# Designing a minibinder against a RelE/ParE family toxin

A tyrosine stands out from one helix of the target, a type II toxin-antitoxin system RelE/ParE family toxin from Chryseobacterium. It offers both a ring for packing and a hydroxyl for hydrogen bonding, in a site otherwise made of helical surface and a nearby strand. Variants of an 88-residue minibinder were tried against this site, each built on the best design so far. All structures and changes in binding were computed, and none was measured in the laboratory.

Target sequence: MQERQAVVISEDVLDYLAELSYVLFKNGYFDYFENALNYVDDIYNDIFRYIYIAKRIKVHAKHRDFGDFYFVIKTNRRTAWHIYFIEKDKIYYITKILNNHLETARFLNM

Starting binder: MSKKSIPGLSEESEEEIKKKLEEIKNSKLSKEEKDKLIEEIAEILKKENLPIGFANLYLHVLAVNSGKFSGEEIFYIIQYGYEKLKEQ

Computed backbone of the complex, before any changes:
Amino acid sequence: MQERQAVVISEDVLDYLAELSYVLFKNGYFDYFENALNYVDDIYNDIFRYIYIAKRIKVHAKHRDFGDFYFVIKTNRRTAWHIYFIEKDKIYYITKILNNHLETARFLNM
Amino acid sequence: MSKKSIPGLSEESEEEIKKKLEEIKNSKLSKEEKDKLIEEIAEILKKENLPIGFANLYLHVLAVNSGKFSGEEIFYIIQYGYEKLKEQ
Repeated sequence: MQERQAVVISEDVLDYLAELSYVLFKNGYFDYFENALNYVDDIYNDIFRYIYIAKRIKVHAKHRDFGDFYFVIKTNRRTAWHIYFIEKDKIYYITKILNNHLETARFLNM
Repeated sequence: MSKKSIPGLSEESEEEIKKKLEEIKNSKLSKEEKDKLIEEIAEILKKENLPIGFANLYLHVLAVNSGKFSGEEIFYIIQYGYEKLKEQ
């Protein structure tokens, strides 16, 4: 059995997550900012929890600029986050994050 | 007012954390010395009243943005930092 590989989140994904709670609250997805903070807190923690155990899915050829694989974090019945990653030099790099609605993923990258 | 009502990392705390990350980066510290600096960073972050993972997210941002740590070093910093943040 082994030592867990290091996980590093790309600057773009980190910046997105750091602002996501504000964007979700400002756009009315949560009534209280604390709930938006907890929502993003859960996503961040779950990236480190699930990358070792979740089913990895090969990224479609059309979208290989997102990463080599992804896994899914479901935050409720209707919302799932796709966490894209690559493995390089025995490190997992989280390269992109999108949800199944794409609206929240676009707020910071435009 | 709207930006001020959303909690974030204070400028003072950010600068203090950056200085401690520079100490880790620029010296050949023992594991114990590195661990102590990370513990001090966690104590600074606890003052911000953020959810633990969100505080660790800010540490992750600062470690990556320093541009000087390997991925293994970043991972160690955020993992040990998380453990210390949980000790409240």

That tyrosine is the target's Tyr44. Every swap below was made in the binder.

## The inner faces of helices 3 and 4

Relative to the starting design, Tyr58→Lys + Phe75→Leu greatly weakened the predicted association. Phe75, on helix 4, had packed against the target's Ala6, Val7 and Phe48, while Tyr58, on helix 3, only grazed its Ala18. No reliable complex emerged. Leucine may have been too small to replace the ring, though the lysine could also have contributed.

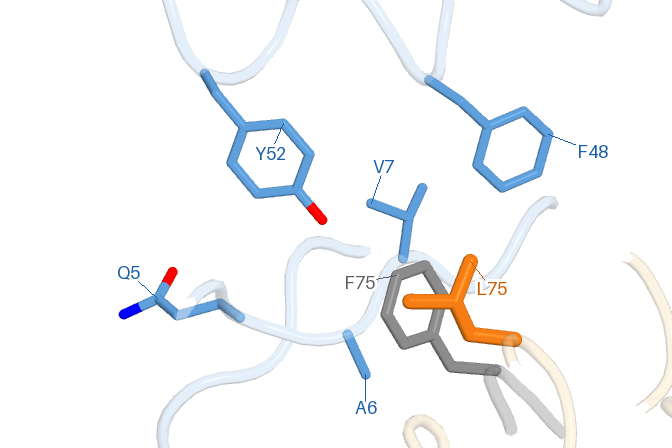
Phe75→Leu near the target's Ala6, Val7 and Phe48, with the old side chain gray, the new one orange and target residues blue. Dashes in these pictures mark polar contacts in a single prediction; some don't hold up in repeat predictions, and the text doesn't count them.

With Phe54→Met + Leu57→Lys, the target was predicted to find the binder a far looser partner. On helix 3, Phe54 had covered the target's Ala18, Leu37 and Val40, and Leu57 its Leu17 and Tyr44. The variant could not be placed with confidence, plausibly because it traded a ring for a flexible chain and brought charge onto a nonpolar surface.

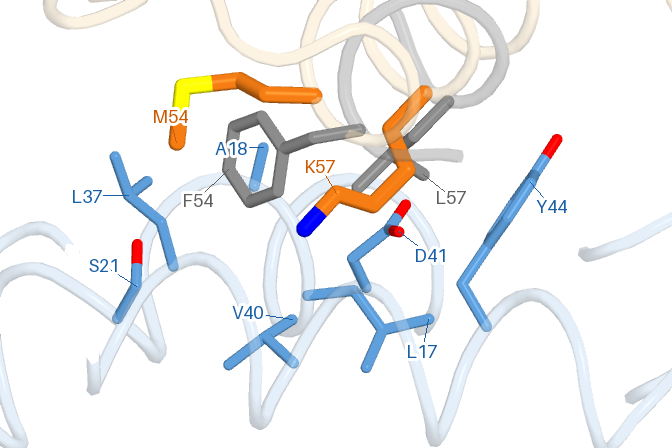
Phe54→Met + Leu57→Lys by the target's Leu17, Leu37, Val40 and Tyr44.

Leu57→Ser + Val61→Thr yielded a binder expected to grip much less firmly. Val61, a turn beyond Leu57, had rested on the target's Leu14. Both swaps put hydroxyls where hydrocarbon had met hydrocarbon, which may explain why no dependable binding mode appeared.

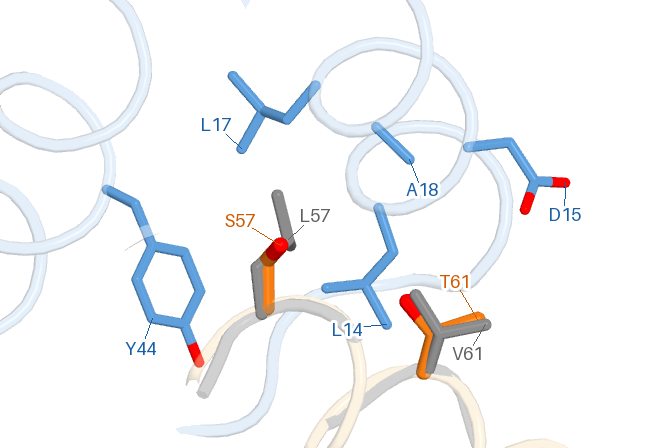
Leu57→Ser + Val61→Thr, overlaid on the earlier pose, by the target's Leu14, Leu17 and Tyr44.

Gly53→His + His60→Met was classed as strongly affinity-reducing in the prediction. Gly53's backbone had hydrogen-bonded to the target's Asp41. His60 had packed among the target's Val8, Ile9, Leu14, Tyr44 and Phe48, bonding to Tyr44 and the Ile9 backbone. The new arrangement was uncertain, but methionine cannot reproduce those bonds, and a side chain at 53 may have obstructed the close approach.

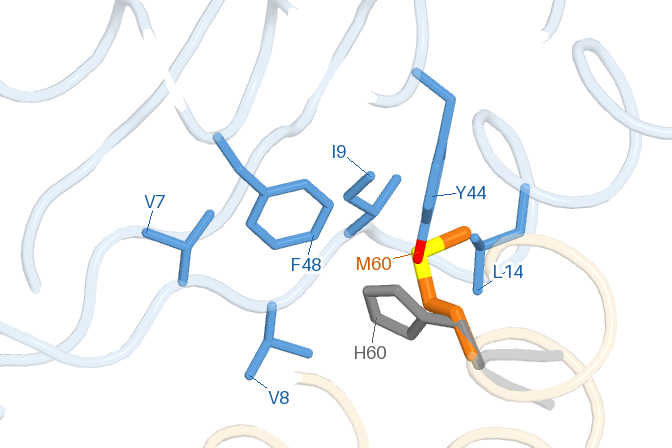
His60→Met, overlaid on the earlier pose, among the target's Ile9, Leu14, Tyr44 and Phe48.

## The loops and the flanks of the site

Ile6→Leu + Pro7→Asn greatly strengthened the predicted association and was carried forward. Neither original residue, in the binder's N-terminal loop, had steady contact with the target. Leu6 now brushed the target's Ala18, and Asn7 its Glu19 and Tyr22. Such light contacts hardly explain so large a gain; removing proline may have let the loop settle differently.

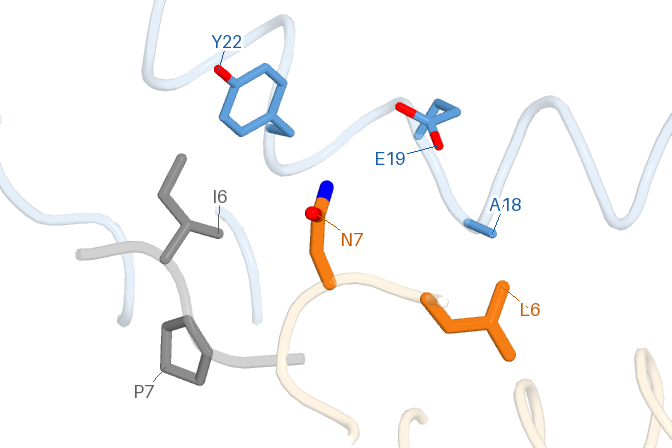
Ile6→Leu + Pro7→Asn by the target's Ala18, Glu19 and Tyr22, with the old binder overlaid on the new pose.

Given Ile74→Val + Phe75→Asn, the binder became a much looser partner in the model. On helix 4, Val74 lost isoleucine's contact with the target's Val8. Asn75 kept the target's Ala6 and bonded to its Val7 backbone, but no longer packed on its Phe48. The binder's Asn56 also let go of the target's Tyr44. The new hydrogen bond apparently did not repay these losses.

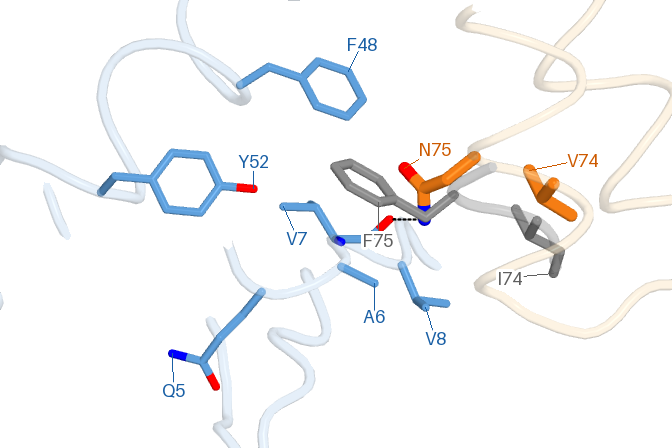
Ile74→Val + Phe75→Asn beside the target's Ala6, Val7, Val8 and Phe48.

Asn7→Tyr + Pro51→Thr gave a binder predicted to hold less firmly than the best design so far. Tyr7 reached the target's Phe33. In the loop before helix 3, Pro51 had packed on the target's Leu37 and Asp41; Thr51 instead hydrogen-bonded to Asp41, and the bond from the binder's Phe54 backbone to that aspartate disappeared. Threonine may have disturbed an arrangement that proline held in place.

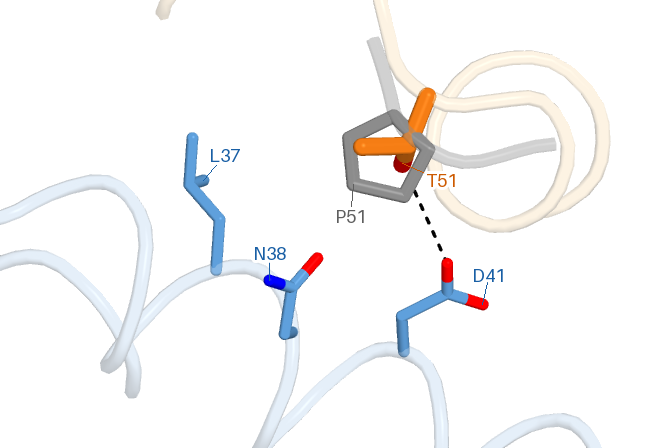
Pro51→Thr next to the target's Leu37, Asn38 and Asp41.

The computed effect of Ile52→Asn + Ile78→Leu was strongly affinity-reducing. Position 52, at the start of helix 3, skimmed the target's Asp41 before and after. On helix 4, Ile78 had packed on the target's Phe48, whereas Leu78 only grazed it and Tyr44. The binder's Asn56 lost its bond to the target's Tyr44, and Ile74 its contact with the target's Val8, suggesting a wider shift in fit.

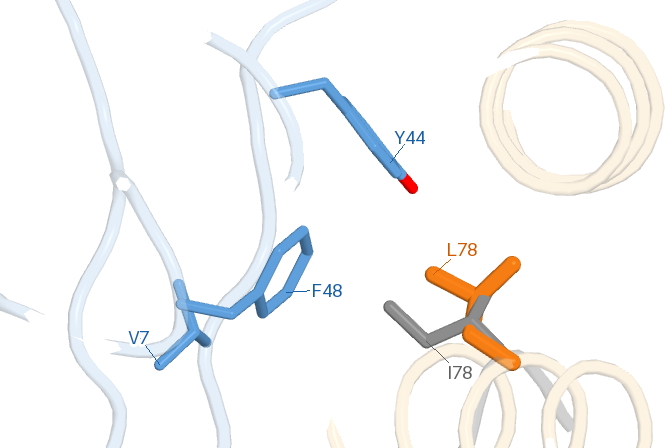
Ile78→Leu near the target's Val7, Tyr44 and Phe48.

Relative to the best design so far, Tyr58→Leu + Ile78→Val strengthened the predicted association, and both swaps were kept. Leu58, like the tyrosine, only brushed the target's Ala18. Val78 touched the target's Tyr44 and Phe48 as lightly as Leu78 had, so reduced packing there was not in itself decisive. The binder's Pro51, His60 and Tyr76 gained packing on the target's Asn38, Tyr44 and Met1, respectively, while other contacts lapsed. The gain could not be assigned to either swap.

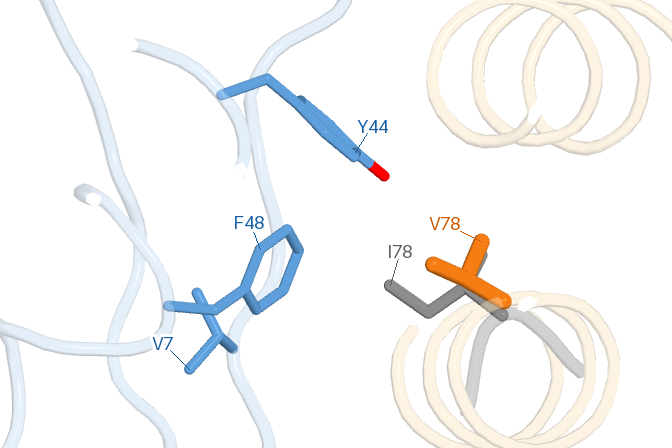
Ile78→Val near the target's Val7, Tyr44 and Phe48.

## Around the target's Tyr44 and Phe48

With His60→Arg + Tyr82→Glu, the target was expected to find a far looser partner. His60 had packed on the target's Ile9, Leu14 and Tyr44 and bonded to the last; Tyr82, late in helix 4, just reached its Asn45. No credible complex formed. Arginine can donate hydrogen bonds, but was probably too long and too charged for this niche.

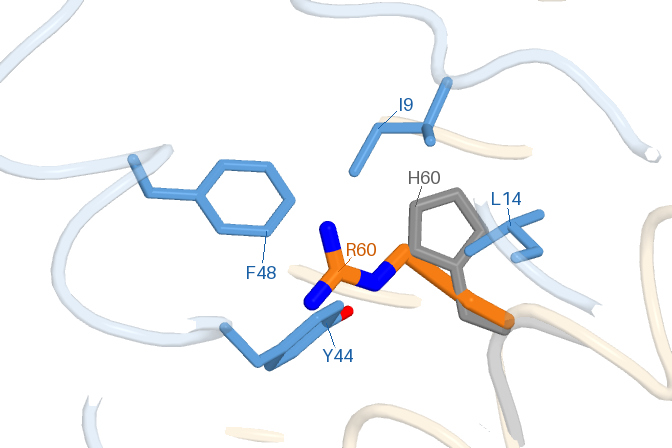
His60→Arg, overlaid on the earlier pose, among the target's Ile9, Leu14, Tyr44 and Phe48.

Leu57→Gly + Phe75→Tyr produced a much weaker modelled grip, with no settled placement. Glycine removed the side chain that had met the target's Leu17 and Tyr44, and it tends to destabilize helices. Tyrosine added a hydroxyl to the ring that had lain against the target's Phe48. Whether that alone would be tolerated remained unknown.

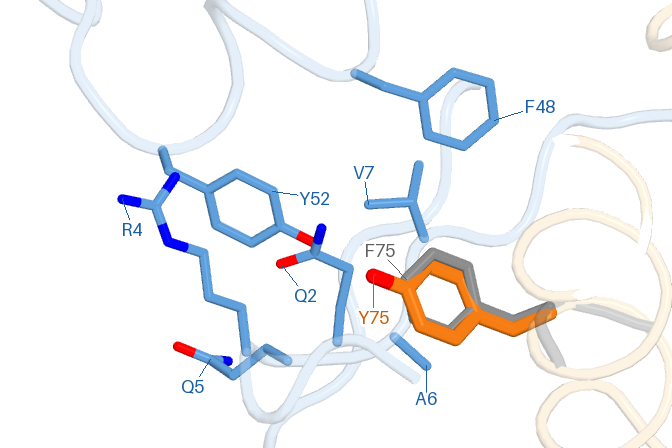
Phe75→Tyr, overlaid on the earlier pose, by the target's Ala6, Val7 and Phe48.

Tyr82→Ile + Glu83→Asp came out as strongly affinity-reducing in the prediction. These helix 4 residues lost their faint contacts with the target's Asn45 and Met1, and the binder's Tyr76 also left Met1. The contacts scarcely account for the size of the drop, although aspartate is a poorer helix former than glutamate.

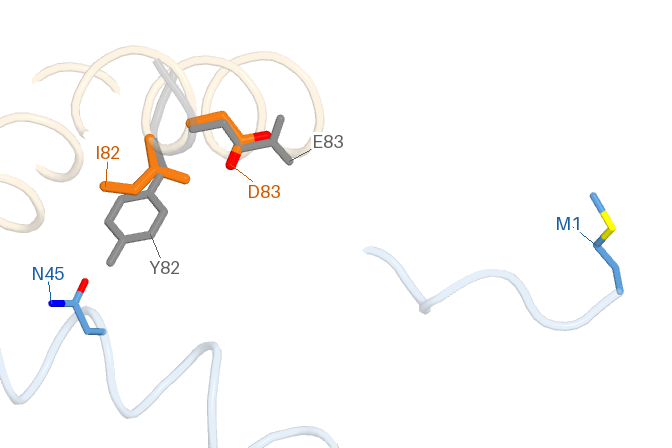
Tyr82→Ile + Glu83→Asp with the target's Met1 and Asn45.

His60→Phe + Asn65→Tyr sharply weakened the computed association. Asn65, late in helix 3, had lightly touched the target's Glu11. The variant's position was unresolved. Phenylalanine kept a ring at 60 but could not hydrogen-bond to the target's Tyr44, suggesting that a ring alone was insufficient, unless the bulky Tyr65 was responsible.

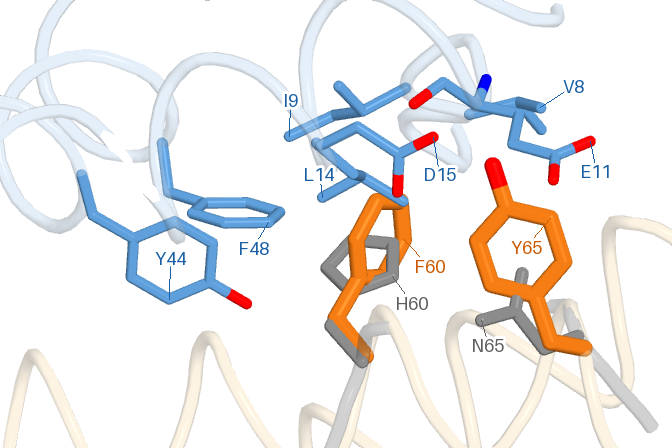
His60→Phe + Asn65→Tyr, overlaid on the earlier pose, by the target's Glu11, Leu14 and Tyr44.

Ile52→Lys + Gln79→Tyr made the binder a far looser predicted partner. Ile52 had only skimmed the target's Asp41, and Gln79, on helix 4, its Phe48. Although the new side chains might seem to complement those neighbours, no trustworthy complex resulted, and the old contacts did not explain why.

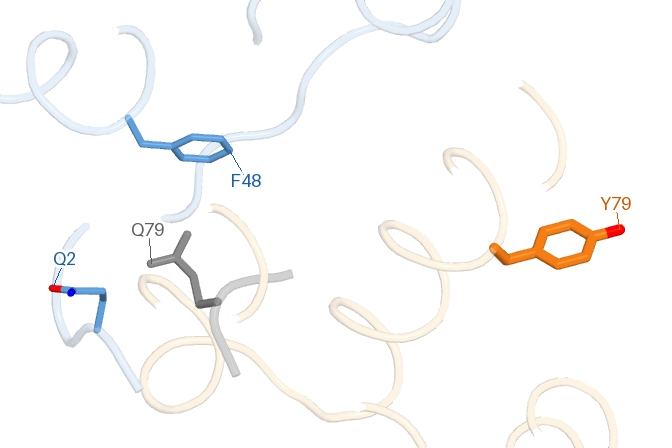
Gln79→Tyr, overlaid on the earlier pose, near the target's Gln2 and Phe48.

Leu50→Ile + Phe75→Lys yielded a binder expected to grip far less firmly, again without a definite placement. Leu50, in the loop before helix 3, had merely grazed the target's Leu37. The likelier cause was the charge introduced where Phe75 had covered the target's Ala6, Val7 and Phe48.

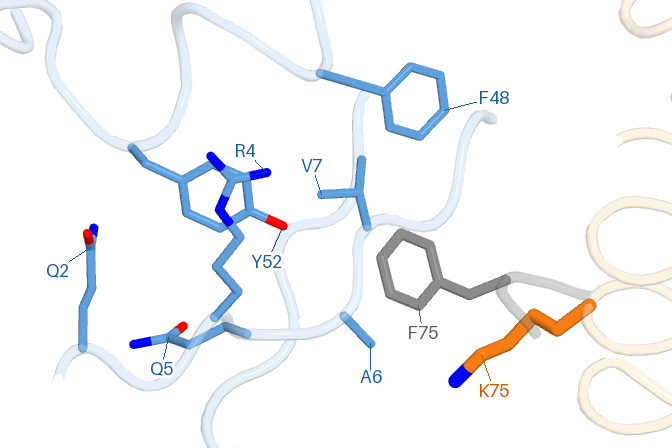
Phe75→Lys by the target's Ala6, Val7 and Phe48.

Leu57→Val + Gly71→Val was predicted to be strongly affinity-reducing. Val57 kept the target's Tyr44 but no longer reached its Leu17. On helix 4, Gly71 had just touched the target's Val8, and Val71 packed on its Val8, Ile91 and Tyr93. Despite new hydrogen bonds elsewhere, the binder's His60, Glu72 and Phe75 lost packing on the target's Tyr44, Ile91 and Phe48, respectively. The added bulk may have displaced helix 4.

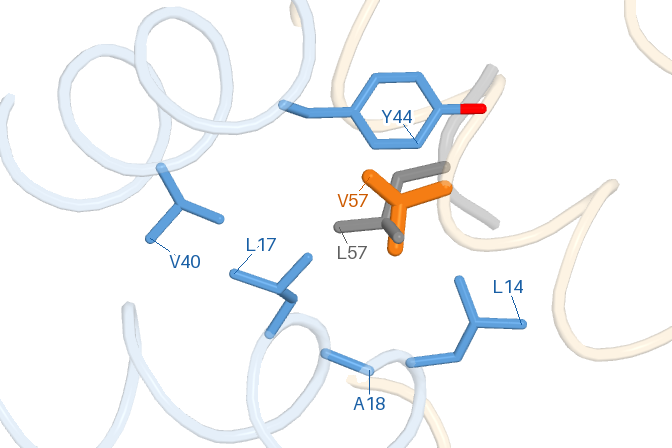
Leu57→Val among the target's Leu14, Leu17, Val40 and Tyr44.

## Along helix 3

Relative to the best design so far, Leu57→His + His60→Phe greatly weakened the predicted association. Both original residues had packed on the target's Tyr44, and no reliable arrangement replaced theirs. The swaps probably mismatched both sites, putting a polar ring by the target's Leu17 and a nonpolar one where a hydrogen bond had been.

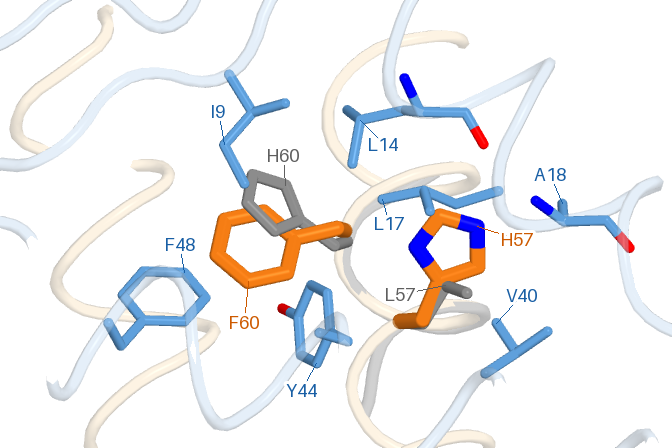
Leu57→His + His60→Phe, overlaid on the earlier pose, by the target's Leu14, Leu17 and Tyr44.

With Lys18→Ser + Ile52→Pro, the target was predicted to find a tighter partner, and the pair was retained. The binder's position 18, in helix 1, had no steady target contact either way, and Pro52 only brushed the target's Asp41, as isoleucine had. The binder's Tyr76 left the target's Met1. Contacts did not explain the gain, but proline suits the first turn of a helix and may have steadied this one.

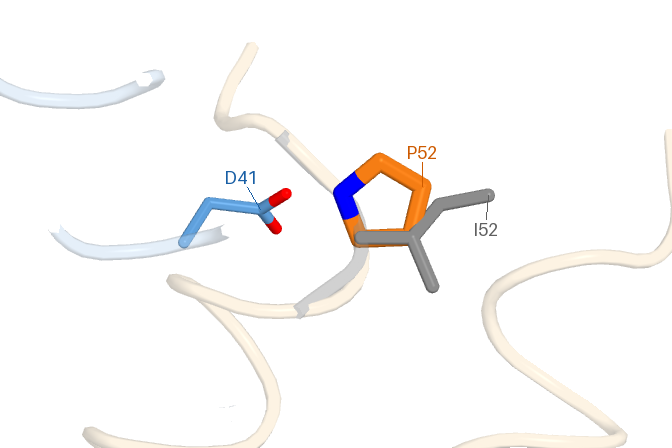
Ile52→Pro beside the target's Asp41.

Leu57→Tyr + His60→Arg gave a much weaker expected grip, and the binder could not be confidently positioned. Both replacements were larger than the residues that had fitted against the target's Ile9, Leu14, Leu17 and Tyr44, so crowding was a plausible cause.

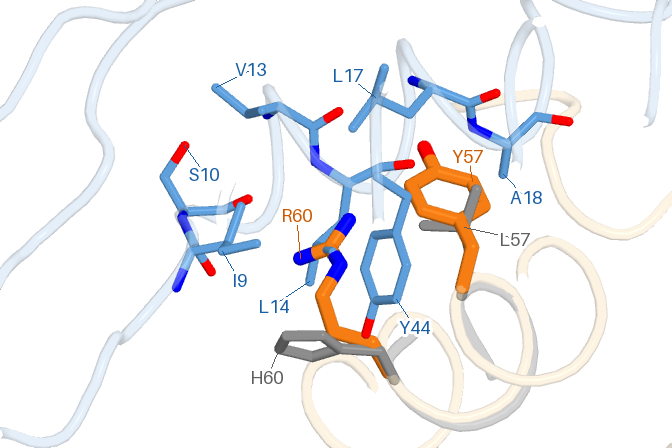
Leu57→Tyr + His60→Arg, overlaid on the earlier pose, by the target's Ile9, Leu14, Leu17 and Tyr44.

## The interface as a whole

The best design overall carried Ile6→Leu + Pro7→Asn + Lys18→Ser + Ile52→Pro + Tyr58→Leu + Ile78→Val. Its predicted binding was far better than that of the starting design, and its interface was modelled with confidence.

Final binder: MSKKSLNGLSEESEEEISKKLEEIKNSKLSKEEKDKLIEEIAEILKKENLPPGFANLLLHVLAVNSGKFSGEEIFYIVQYGYEKLKEQ

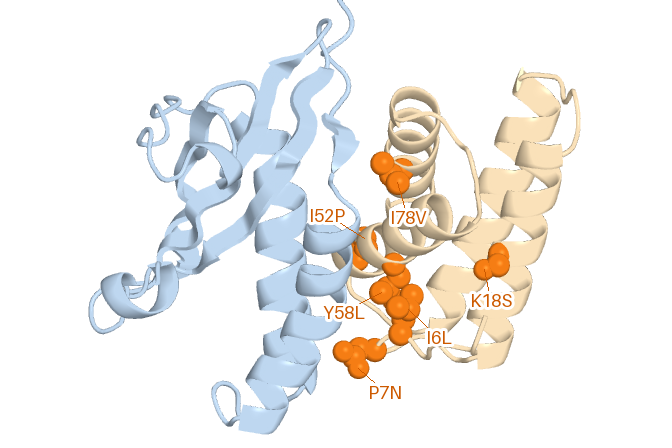
The final complex, with the target pale blue, the binder pale orange and side chains that differ from the start as orange spheres.

The predictions favored a hydrophobic face on the binder, with Phe54 against the target's Leu37 and Val40, Leu57 against its Leu17 and Tyr44, Val61 and Val64 against its Leu14, and Phe75 against its Ala6, Val7 and Phe48. Within that face they favored His60, a compact ring able both to pack and to hydrogen-bond to the target's Tyr44. Pro51 and Gly53 accompanied backbone hydrogen bonds from binder residues 53 and 54 to the target's Asp41.

The predicted gains came at the margins, including Pro52, smaller aliphatic residues at 58 and 78, and Asn7, which in the final model bonded to the target's Ala18 backbone and packed on its Tyr22. Because swaps always came in pairs, individual contributions remain inferences. With that caveat, the predictions argued against adding charge to the hydrophobic face, shrinking or enlarging Leu57, replacing His60 or Phe75, and accepting new contacts at the expense of the central packing.